The target is an (S)-ureidoglycine aminohydrolase cupin domain-containing protein from Pseudomonadota.

Target sequence: MLPALLNQTAPELQPWGTPEDIGAETLEGPIAVAGLLVLGTPETAISAGYYSATRGRYRVVYPFHEHATVLEGRVTITATATGRSVTYGPGDSWVITRGEELIWSIETDIVRKFYFATTGDL

Starting nanobody (VHH), numbered sequentially along the chain: QVQLVESGGGLVQAEGSLRLSCLVSGDLFGALAMGWYRQAPGKQREFVARINKVDRIDYADSVRGRFTISKDNSKKTLYLQMGSLQPEDTAVYYCRLFAFGVYWGQGTQVTVSS

Folding the sequences together gives this model.
């Protein structure tokens, strides 16, 4: 059992660099991103972990299928294919599928999520 | 275990060239992002060049036009071709790989004499 509670002290995340350092593209920055795997390894198809990003905007093509819950902060995610835009705060969740192109607009000093992901086929 | 092993550093005269290699062991070659960073004595580690999974390439302004990043998927090797080298390019050069975690190599020394 790997709990992620809204009011828990966040674990220390590893710096991952900029959106470019994780394969994304900064639109309005600077942005620092960080993360921590708690299930799986970078080599496994299935993983879970924490991710944070600081205020700004970036474009990403999702490399996996993901369910995530926001733990802290606020992010607006826009699907570039449709222009659909949704704002997520603590306790809100999404499912994003591999290959979706999205714009993340981080509206607070930081946004932090807990996620579960797979690179496998649905 | 993923390991990154850099090679190809050495002493070179100004205006010279070197090619750095980074051999990636394990299954993570061609991950979300791979790149080169460098650290000169008494300075912070700085970005040099990066290539992502869809072959988008970024360079630091200080090396644009002189350095070329590339990869060979069959050899699981990332390259940095460095041309028109100057003394200010003297540093330890590090290979970096991102795949939901950050991996660094041990570094290779590049020294450019005037």
């Amino acid at each position: 059992m790997l709990p992620a509670l809204l009011n828990q002290t966040a674990p220390e995340l590893q710096p991952w660099g900029t959106p470019e350092d994780i394969g994304a593209e900064t639109l309005e920055g600077p942005i620092a991103v960080a993360g921590l795997l708690v299930l799986g390894t970078p080599e496994t198809a299935i993983s879970a972990g924490y991710y944070s990003a600081t205020r700004g905007r970036y474009r990403v093509v999702y490399p996996f299928h993901e369910h995530a819950t926001v733990l802290e902060g606020r992010v607006t995610i826009t699907a570039t294919a449709t222009g659909r835009s949704v704002t997520y705060g603590p306790g809100d969740s999404w499912v994003i599928t591999r290959g979706e192109e999205l714009i993340w607009s981080i509206e607070t000093d930081i946004v932090r999520k807990f996620y579960f992901a797979t690179t496998g086929d649905l | 275990q993923v390991q990154l092993v850099e090679s190809g550093g050495g002493l070179v005269q100004a205006e010279g060239s070197l090619r750095l290699s980074c051999l990636v062991s394990g299954d993570l070659f061609g991950a979300l992002a791979m790149g080169w960073y460098r650290q000169a004595p008494g300075k912070q580690r700085e970005f040099v060049a990066r290539i992502n999974k869809v072959d988008r390439i970024d360079y630091a302004d200080s090396v644009r036009g002189r350095f070329t990043i590339s990869k060979d998927n069959s050899k699981k090797t990332l390259y940095l071709q460095m041309g028109s080298l100057q003394p200010e390019d003297t540093a330890v050069y590090y290979c970096r790989l991102f795949a939901f975690g950050v991996y660094w190599g041990q570094g290779t020394q590049v020294t450019v004499s005037s």

All structures and binding effects described here are predicted by computation, and none has been measured in a laboratory.

## Mutant 1: L32F

L32, in the binder's CDR1, rests against P63 in a target loop. Does L32F give the target a stronger partner than the starting design?

Prediction: No, a much weaker one. The mutant has no reliable bound structure, so there are no new contacts to explain why. The starting sequence remains the working design.

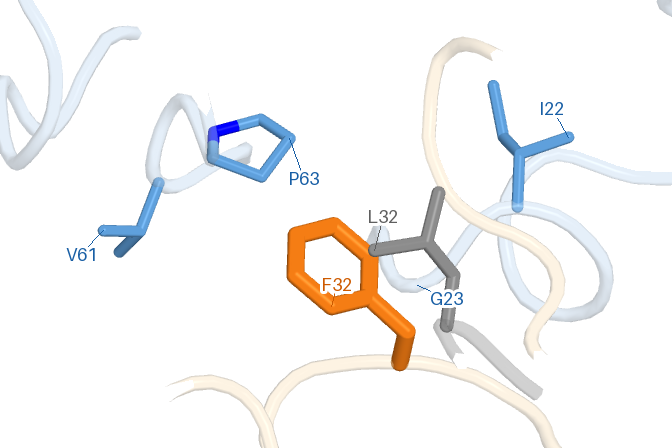
L32F near target I22, G23, V61 and P63, with the old side chain gray, the new one orange and the target's residues blue. The close-ups each come from a single predicted structure, whose polar contacts are dashed; the description keeps to bonds found in a majority of the models.

## Mutant 2: L28S and L32F

In CDR1, L28 lies against the target's loop residues P42 and E43, and L32 against P63. Should L28S with L32F bind worse than the working design?

Prediction: Yes, far worse. Again no dependable pose emerges. L32F alone has a similar effect, so this shows only that serine at 28 does not rescue it here. Both swaps are dropped.

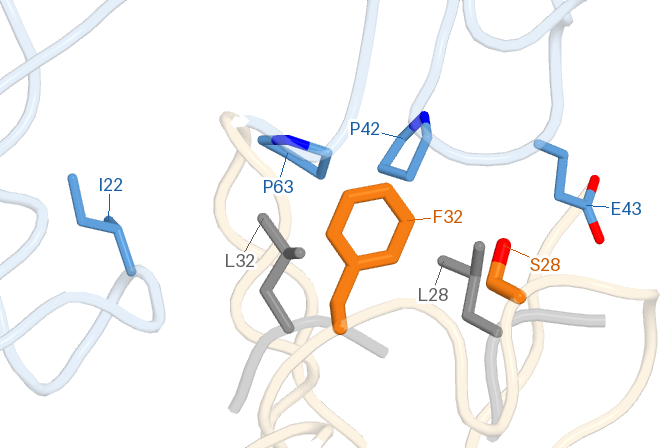
L32F and L28S with target I22, P42, E43 and P63.

## Mutant 3: A31L

A31, also in CDR1, has no consistent contact with the target. Is there any binding penalty from A31L?

Prediction: Yes, a large one. The complex becomes uncertain, and since the alanine has no steady contact to lose, the cause is unclear. The working design keeps A31.

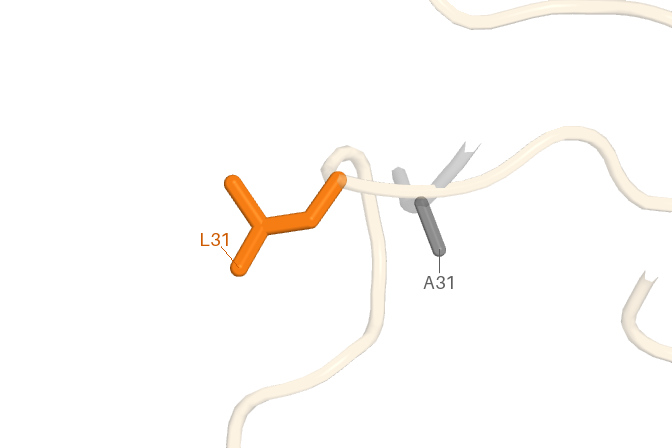
A31L laid onto the earlier design's pose, with no target residue close enough to be drawn.

## Mutant 4: L28R, F100Y and G101D

L28 touches the target's P42 and E43. In CDR3, F100 sits against target P63 and F64, while G101 grazes W16. Would L28R, F100Y and G101D together disrupt binding?

Prediction: Yes, severely, leaving no trustworthy pose. Two charges and a hydroxyl arrive near largely nonpolar surfaces, where shedding their water could be costly. No single swap can be blamed, and none is kept.

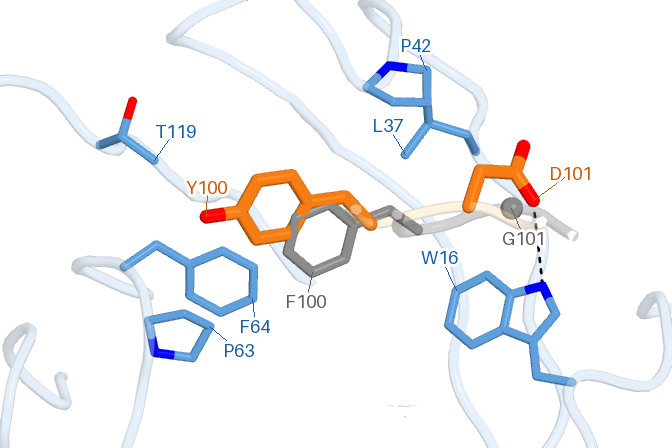
F100Y and G101D with target W16, L37, P42, P63, F64 and T119.

## Mutant 5: D58L and Y103S

D58 in CDR2 only brushes the target's E20, and Y103 in CDR3 leans on P42. Should a binder with D58L and Y103S take priority?

Prediction: No, binding falls sharply, and the binder cannot be placed with confidence. Aromatic rings pair well with proline, so losing the tyrosine is a plausible cause, although D58L may contribute. The working design is unchanged.

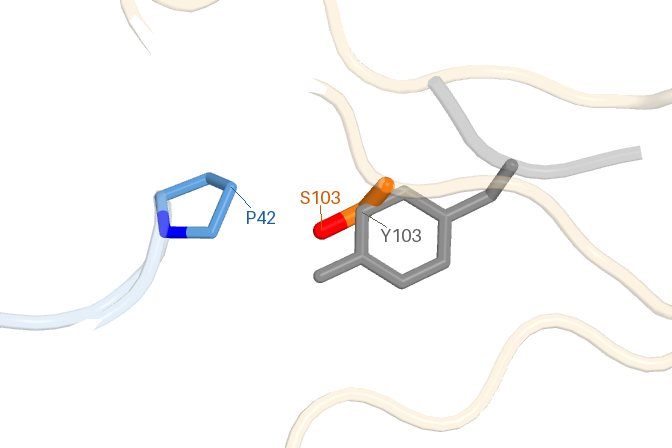
Y103S beside target P42.

## Mutant 6: L28S, K53H and I57T

L28 rests on the target's P42 and E43, while K53 and I57 in CDR2 make no lasting contact. Are L28S, K53H and I57T likely to strengthen binding?

Prediction: Yes, likely. S28 hydrogen-bonds to the backbone of target P42. H53 hydrogen-bonds to the backbone of V61 and lies against P63, while T57 still has no steady partner.

Elsewhere, binder N52 gains a hydrogen bond to the backbone of target G23, and binder V2 reaches P42. Binder R96 loses its salt bridge to D21, and F100 leaves P63. Pairing exposed target backbone with compact polar side chains may explain the gain, though the credit belongs to the set. All three swaps enter the working design.

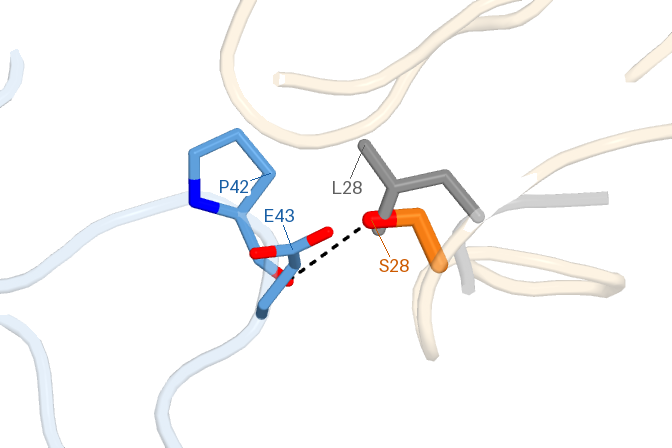
L28S with target P42 and E43.

## Mutant 7: V54R, F98M and F100M

V54 in CDR2 touches the target's V61. In CDR3, F98 sits against target W16 and I22, and F100 now against L37 and F64. Do V54R, F98M and F100M make a stronger partner?

Prediction: No, a far weaker one. R54 still touches V61, and the methionines keep the old partners, with M98 adding D21 and M100 adding Y115. Binder R96 regains its salt bridge, but N52 loses its bond to G23, H53 leaves P63 and A33 leaves I22.

Flexible chains may fill these hydrophobic sites less snugly than rigid rings, or the arginine may unsettle CDR2. The swaps are discarded.

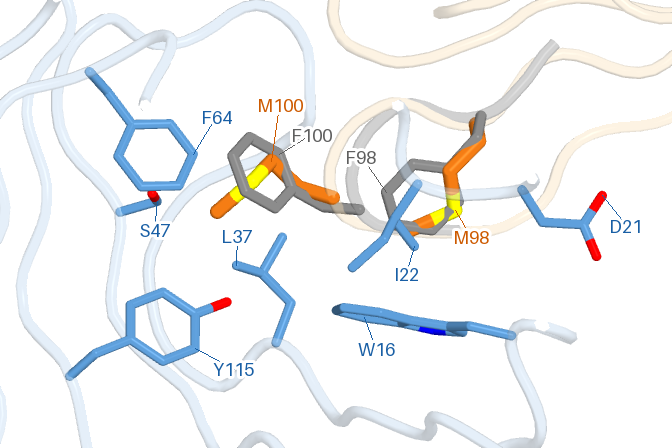
F100M and F98M with target W16, D21, I22, L37, S47, F64 and Y115.

## Mutant 8: G26Y and H53I

G26 in CDR1 is only just in reach of the target's E43. H53 bonds to the V61 backbone and touches P63. Should G26Y with H53I bind worse than the working design?

Prediction: Yes, worse. Y26 lies against E43, binder V2 gains a backbone hydrogen bond to E43, and F100 reaches Y115. I53 keeps the P63 contact, but its side chain cannot hydrogen-bond to V61. That loss may outweigh the additions, though replacing glycine could also strain CDR1. G26 and H53 stay.

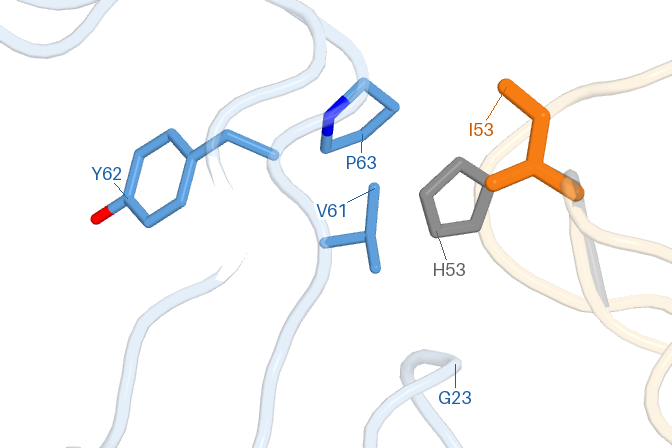
H53I with target G23, V61, Y62 and P63.

## Mutant 9: A99I and G101V

In CDR3, A99 lightly touches the target's P42, and G101 skims W16. Any binding penalty from A99I and G101V?

Prediction: None, and no bonus either. Both new side chains settle against P42, while binder V2 loses its contact there and S28 loses its hydrogen bond. The mutant seems to trade one grip on the proline for another. It is not carried forward.

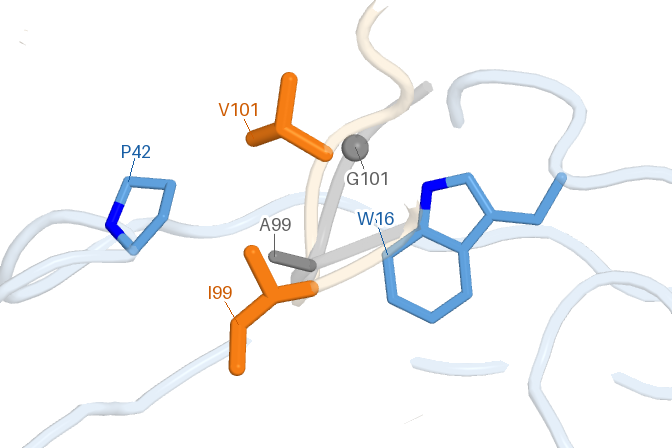
A99I and G101V with target W16 and P42.

## Mutant 10: R96H

R96 in CDR3 hydrogen-bonds to the backbone of target W16 and D21 and rests against D21. Would R96H disrupt binding?

Prediction: No, binding looks undisturbed. The shorter histidine loses those bonds and only grazes D21. They may be worth little on balance, since polar groups give up bonds to water in order to form them. With nothing gained, the working design keeps R96.

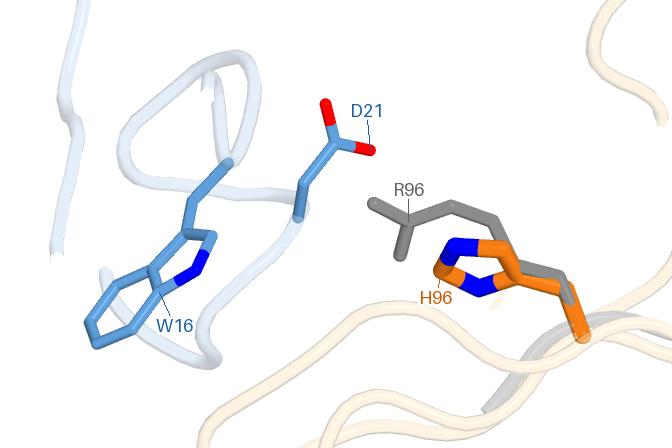
R96H with target W16 and D21.

## Mutant 11: L32F

L32 still rests on the target's P63, in a working design that now carries S28, H53 and T57. Should L32F be prioritized in this setting?

Prediction: Yes, binding rises. F32 covers both P63 and F64, an attractive surface for an aromatic ring. Binder R96 recovers its salt bridge to D21, and R56 no longer sits near the like-charged target R59.

Mutant 2 already combines S28 with F32, so the CDR2 swaps are what separate these opposite outcomes. Perhaps H53 steadies a pose that can accommodate the ring. L32F joins the working design.

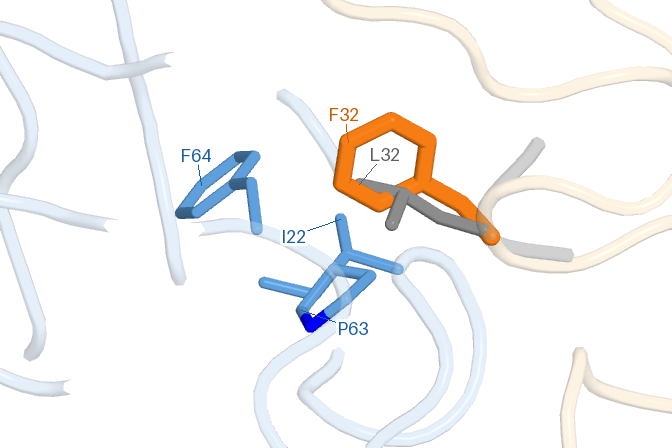
L32F with target I22, P63 and F64.

## Mutant 12: A99Q, G101R and V102R

In CDR3, A99 now sits against the target's P42, while G101 and V102 make glancing contact with W16 and P15, respectively. Are A99Q, G101R and V102R likely to strengthen binding?

Prediction: No, they probably weaken it greatly, and no credible pose remains. Long polar and charged chains seem poorly matched to these prolines and the tryptophan, whereas the nonpolar swaps of mutant 9 are tolerated. The individual effects are unknown, and all three are dropped.

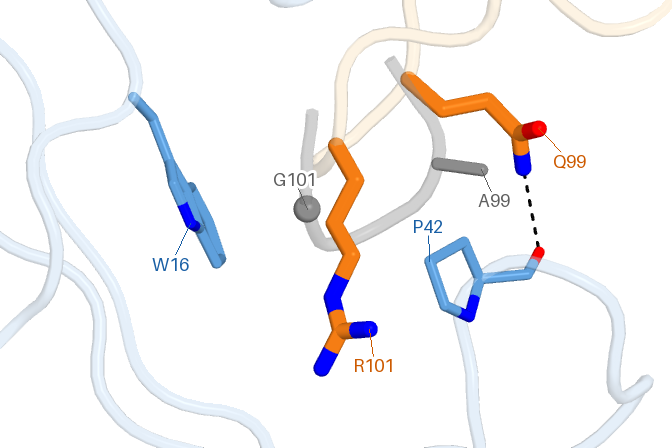
G101R and A99Q with target W16 and P42.

## Mutant 13: F98L, F100W and Y103L

F98 lies on the target's W16 and I22, and Y103 on P42. F100 now nestles among target L37, S47, F64 and Y115. Do F98L, F100W and Y103L give the target a stronger partner?

Prediction: No, a much weaker one, with no well-defined complex. The new residues are all hydrophobic, which suggests that shape matters too. Leucine lacks a flat face, and tryptophan may be too large for the site at 100. The original rings are retained.

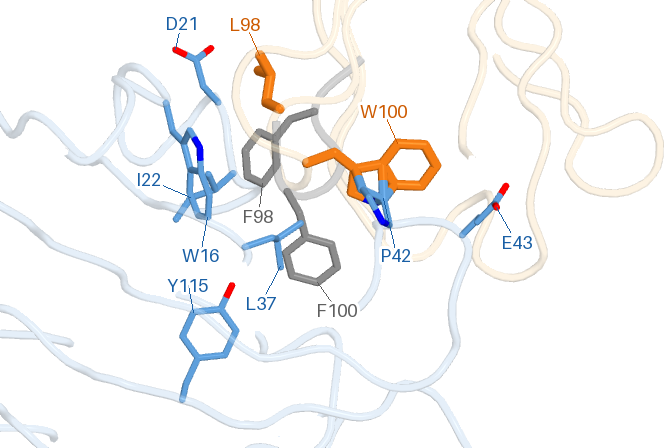
F100W and F98L with target W16, D21, I22, L37, P42, E43 and Y115.

## Mutant 14: V102I

V102 in CDR3 makes only slight contact with P15, on a target strand. Should V102I bind worse than the working design?

Prediction: Yes, far worse, and the pose becomes unreliable. The contacts do not explain so large an effect from one added methylene group. V102 stays.

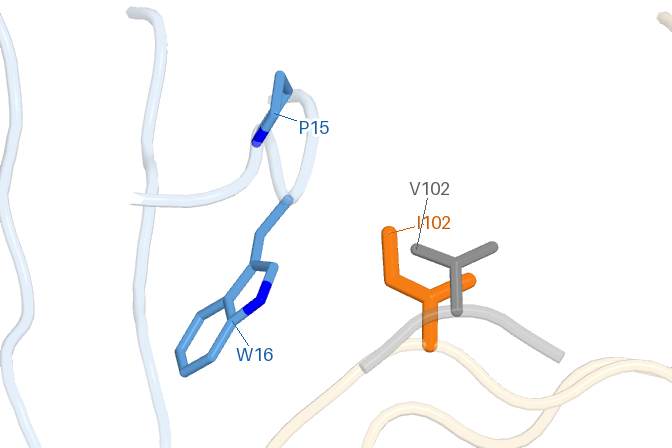
V102I with target P15 and W16.

## Mutant 15: M34I and V102I

M34 in CDR1 has no regular contact with the target, and V102 brushes P15. Any binding penalty from M34I combined with V102I?

Prediction: Yes, a heavy one, again without a dependable structure. V102I alone is enough for such a result, so little is learned about M34I except that it offers no rescue. The pair is set aside.

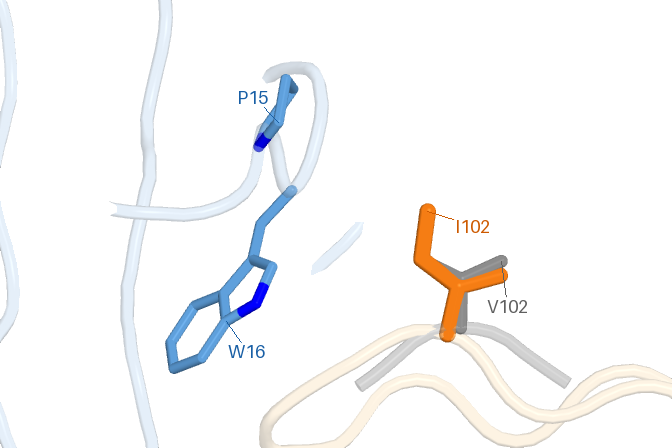
V102I, from the double mutant, beside target P15 and W16.

## Mutant 16: A31L and M34I

A31 now just reaches the target's P63, while M34 has no steady contact. Would A31L with M34I disrupt binding?

Prediction: No, the pair enhances it. L31 lies against target P63 and T119, extending the nonpolar contact beside F32. I34 makes no consistent contact, though it could influence the shape of CDR1.

The leucine is the more obvious contributor, but neither swap is tested alone in this setting. Its different fate in mutant 3 suggests that it depends on the surrounding binder residues. Both swaps enter the working design.

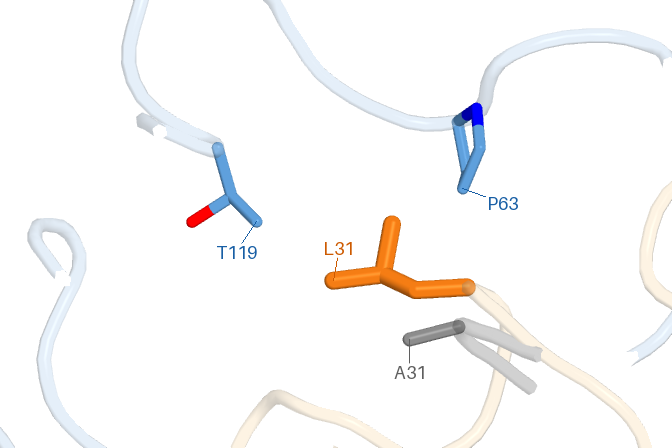
A31L with target P63 and T119.

## Mutant 17: R50S

R50 in CDR2 lies along the target's E20 and forms a salt bridge with D21, both in a helix. Should R50S take priority?

Prediction: No, binding drops steeply. S50 has no steady contact with the target, and the only gain is binder F100 touching S47. Serine has neither the reach nor the positive charge to engage this acidic patch, which probably explains the loss. R50 is kept.

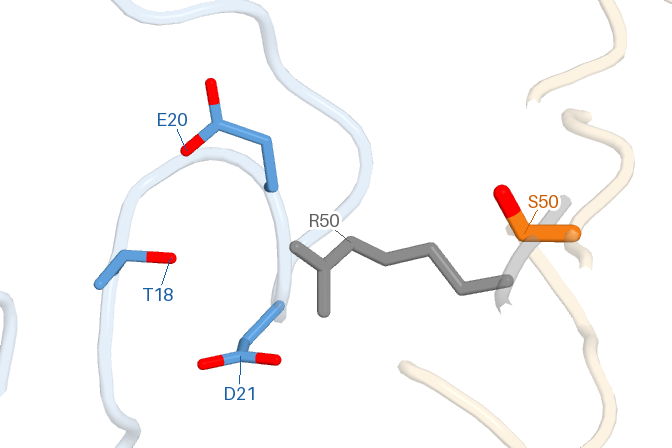
R50S with target T18, E20 and D21.

## Mutant 18: R50Y and N52Q

R50 engages the target's E20 and D21, while N52 touches G23 and hydrogen-bonds to its backbone. Are R50Y and N52Q likely to strengthen binding?

Prediction: No, they probably weaken it severely, and the binder has no convincing placement. Tyrosine, like serine, cannot supply the salt bridge. The longer glutamine may also misplace the amide that meets G23. Neither swap is kept.

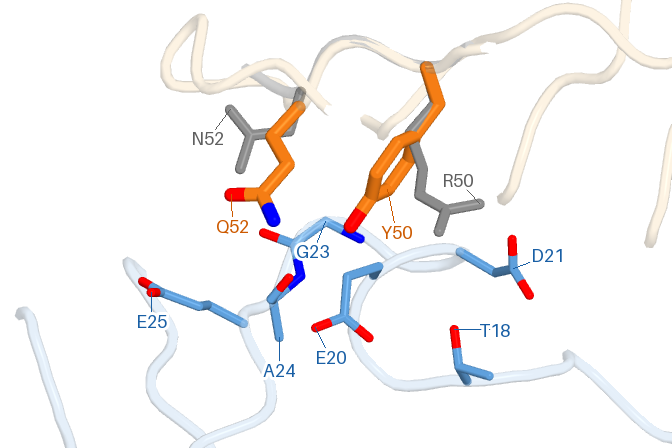
R50Y and N52Q laid onto the earlier design's pose, with target T18, E20, D21, G23, A24 and E25.

## What the target wants

The best design overall is mutant 16, carrying L28S, A31L, L32F, M34I, K53H and I57T. It is predicted to bind far better than the starting nanobody, with a confidently modelled interface.

Final sequence: QVQLVESGGGLVQAEGSLRLSCLVSGDSFGLFAIGWYRQAPGKQREFVARINHVDRTDYADSVRGRFTISKDNSKKTLYLQMGSLQPEDTAVYYCRLFAFGVYWGQGTQVTVSS

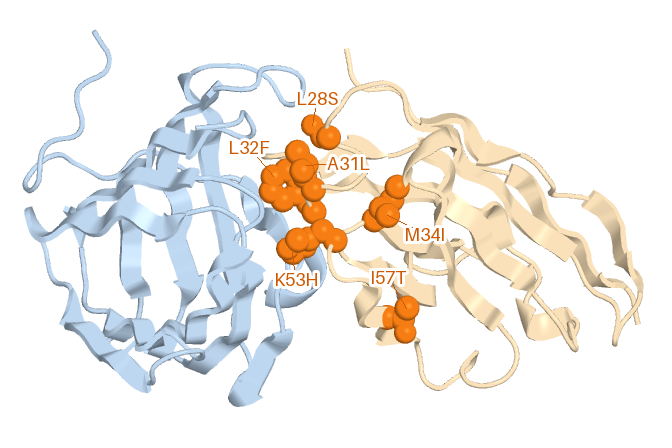
The whole final complex, with the target pale blue, the binder pale orange and the side chains that differ from the start as orange spheres.

The predictions favor positive charge opposite the target's acidic residues. Binder R50, paired with D21, has the clearest support, whereas R96 can become histidine with little change, at least before F32 is added. Binder R56 pairs with E25 and framework Y37 hydrogen-bonds to D21, though neither is tested.

They also favor well-fitted hydrophobic side chains: binder F98 on target W16 and I22, F100 on L37 and F64, Y103 on P42, and L31 and F32 around P63. Compact polar residues suit the exposed backbone, with binder S28 bonding to P42, N52 to G23 and H53 to V61. Much of this evidence comes from combined swaps.

The modelled results argue against removing R50, replacing the CDR3 rings together, crowding positions 99 to 102 with polar or charged chains, or even exchanging V102 for isoleucine. They favor the larger residues at 31 and 32 only in designs that already carry the changes at 28, 53 and 57, so a swap that scores poorly in one setting can be worth retrying in another.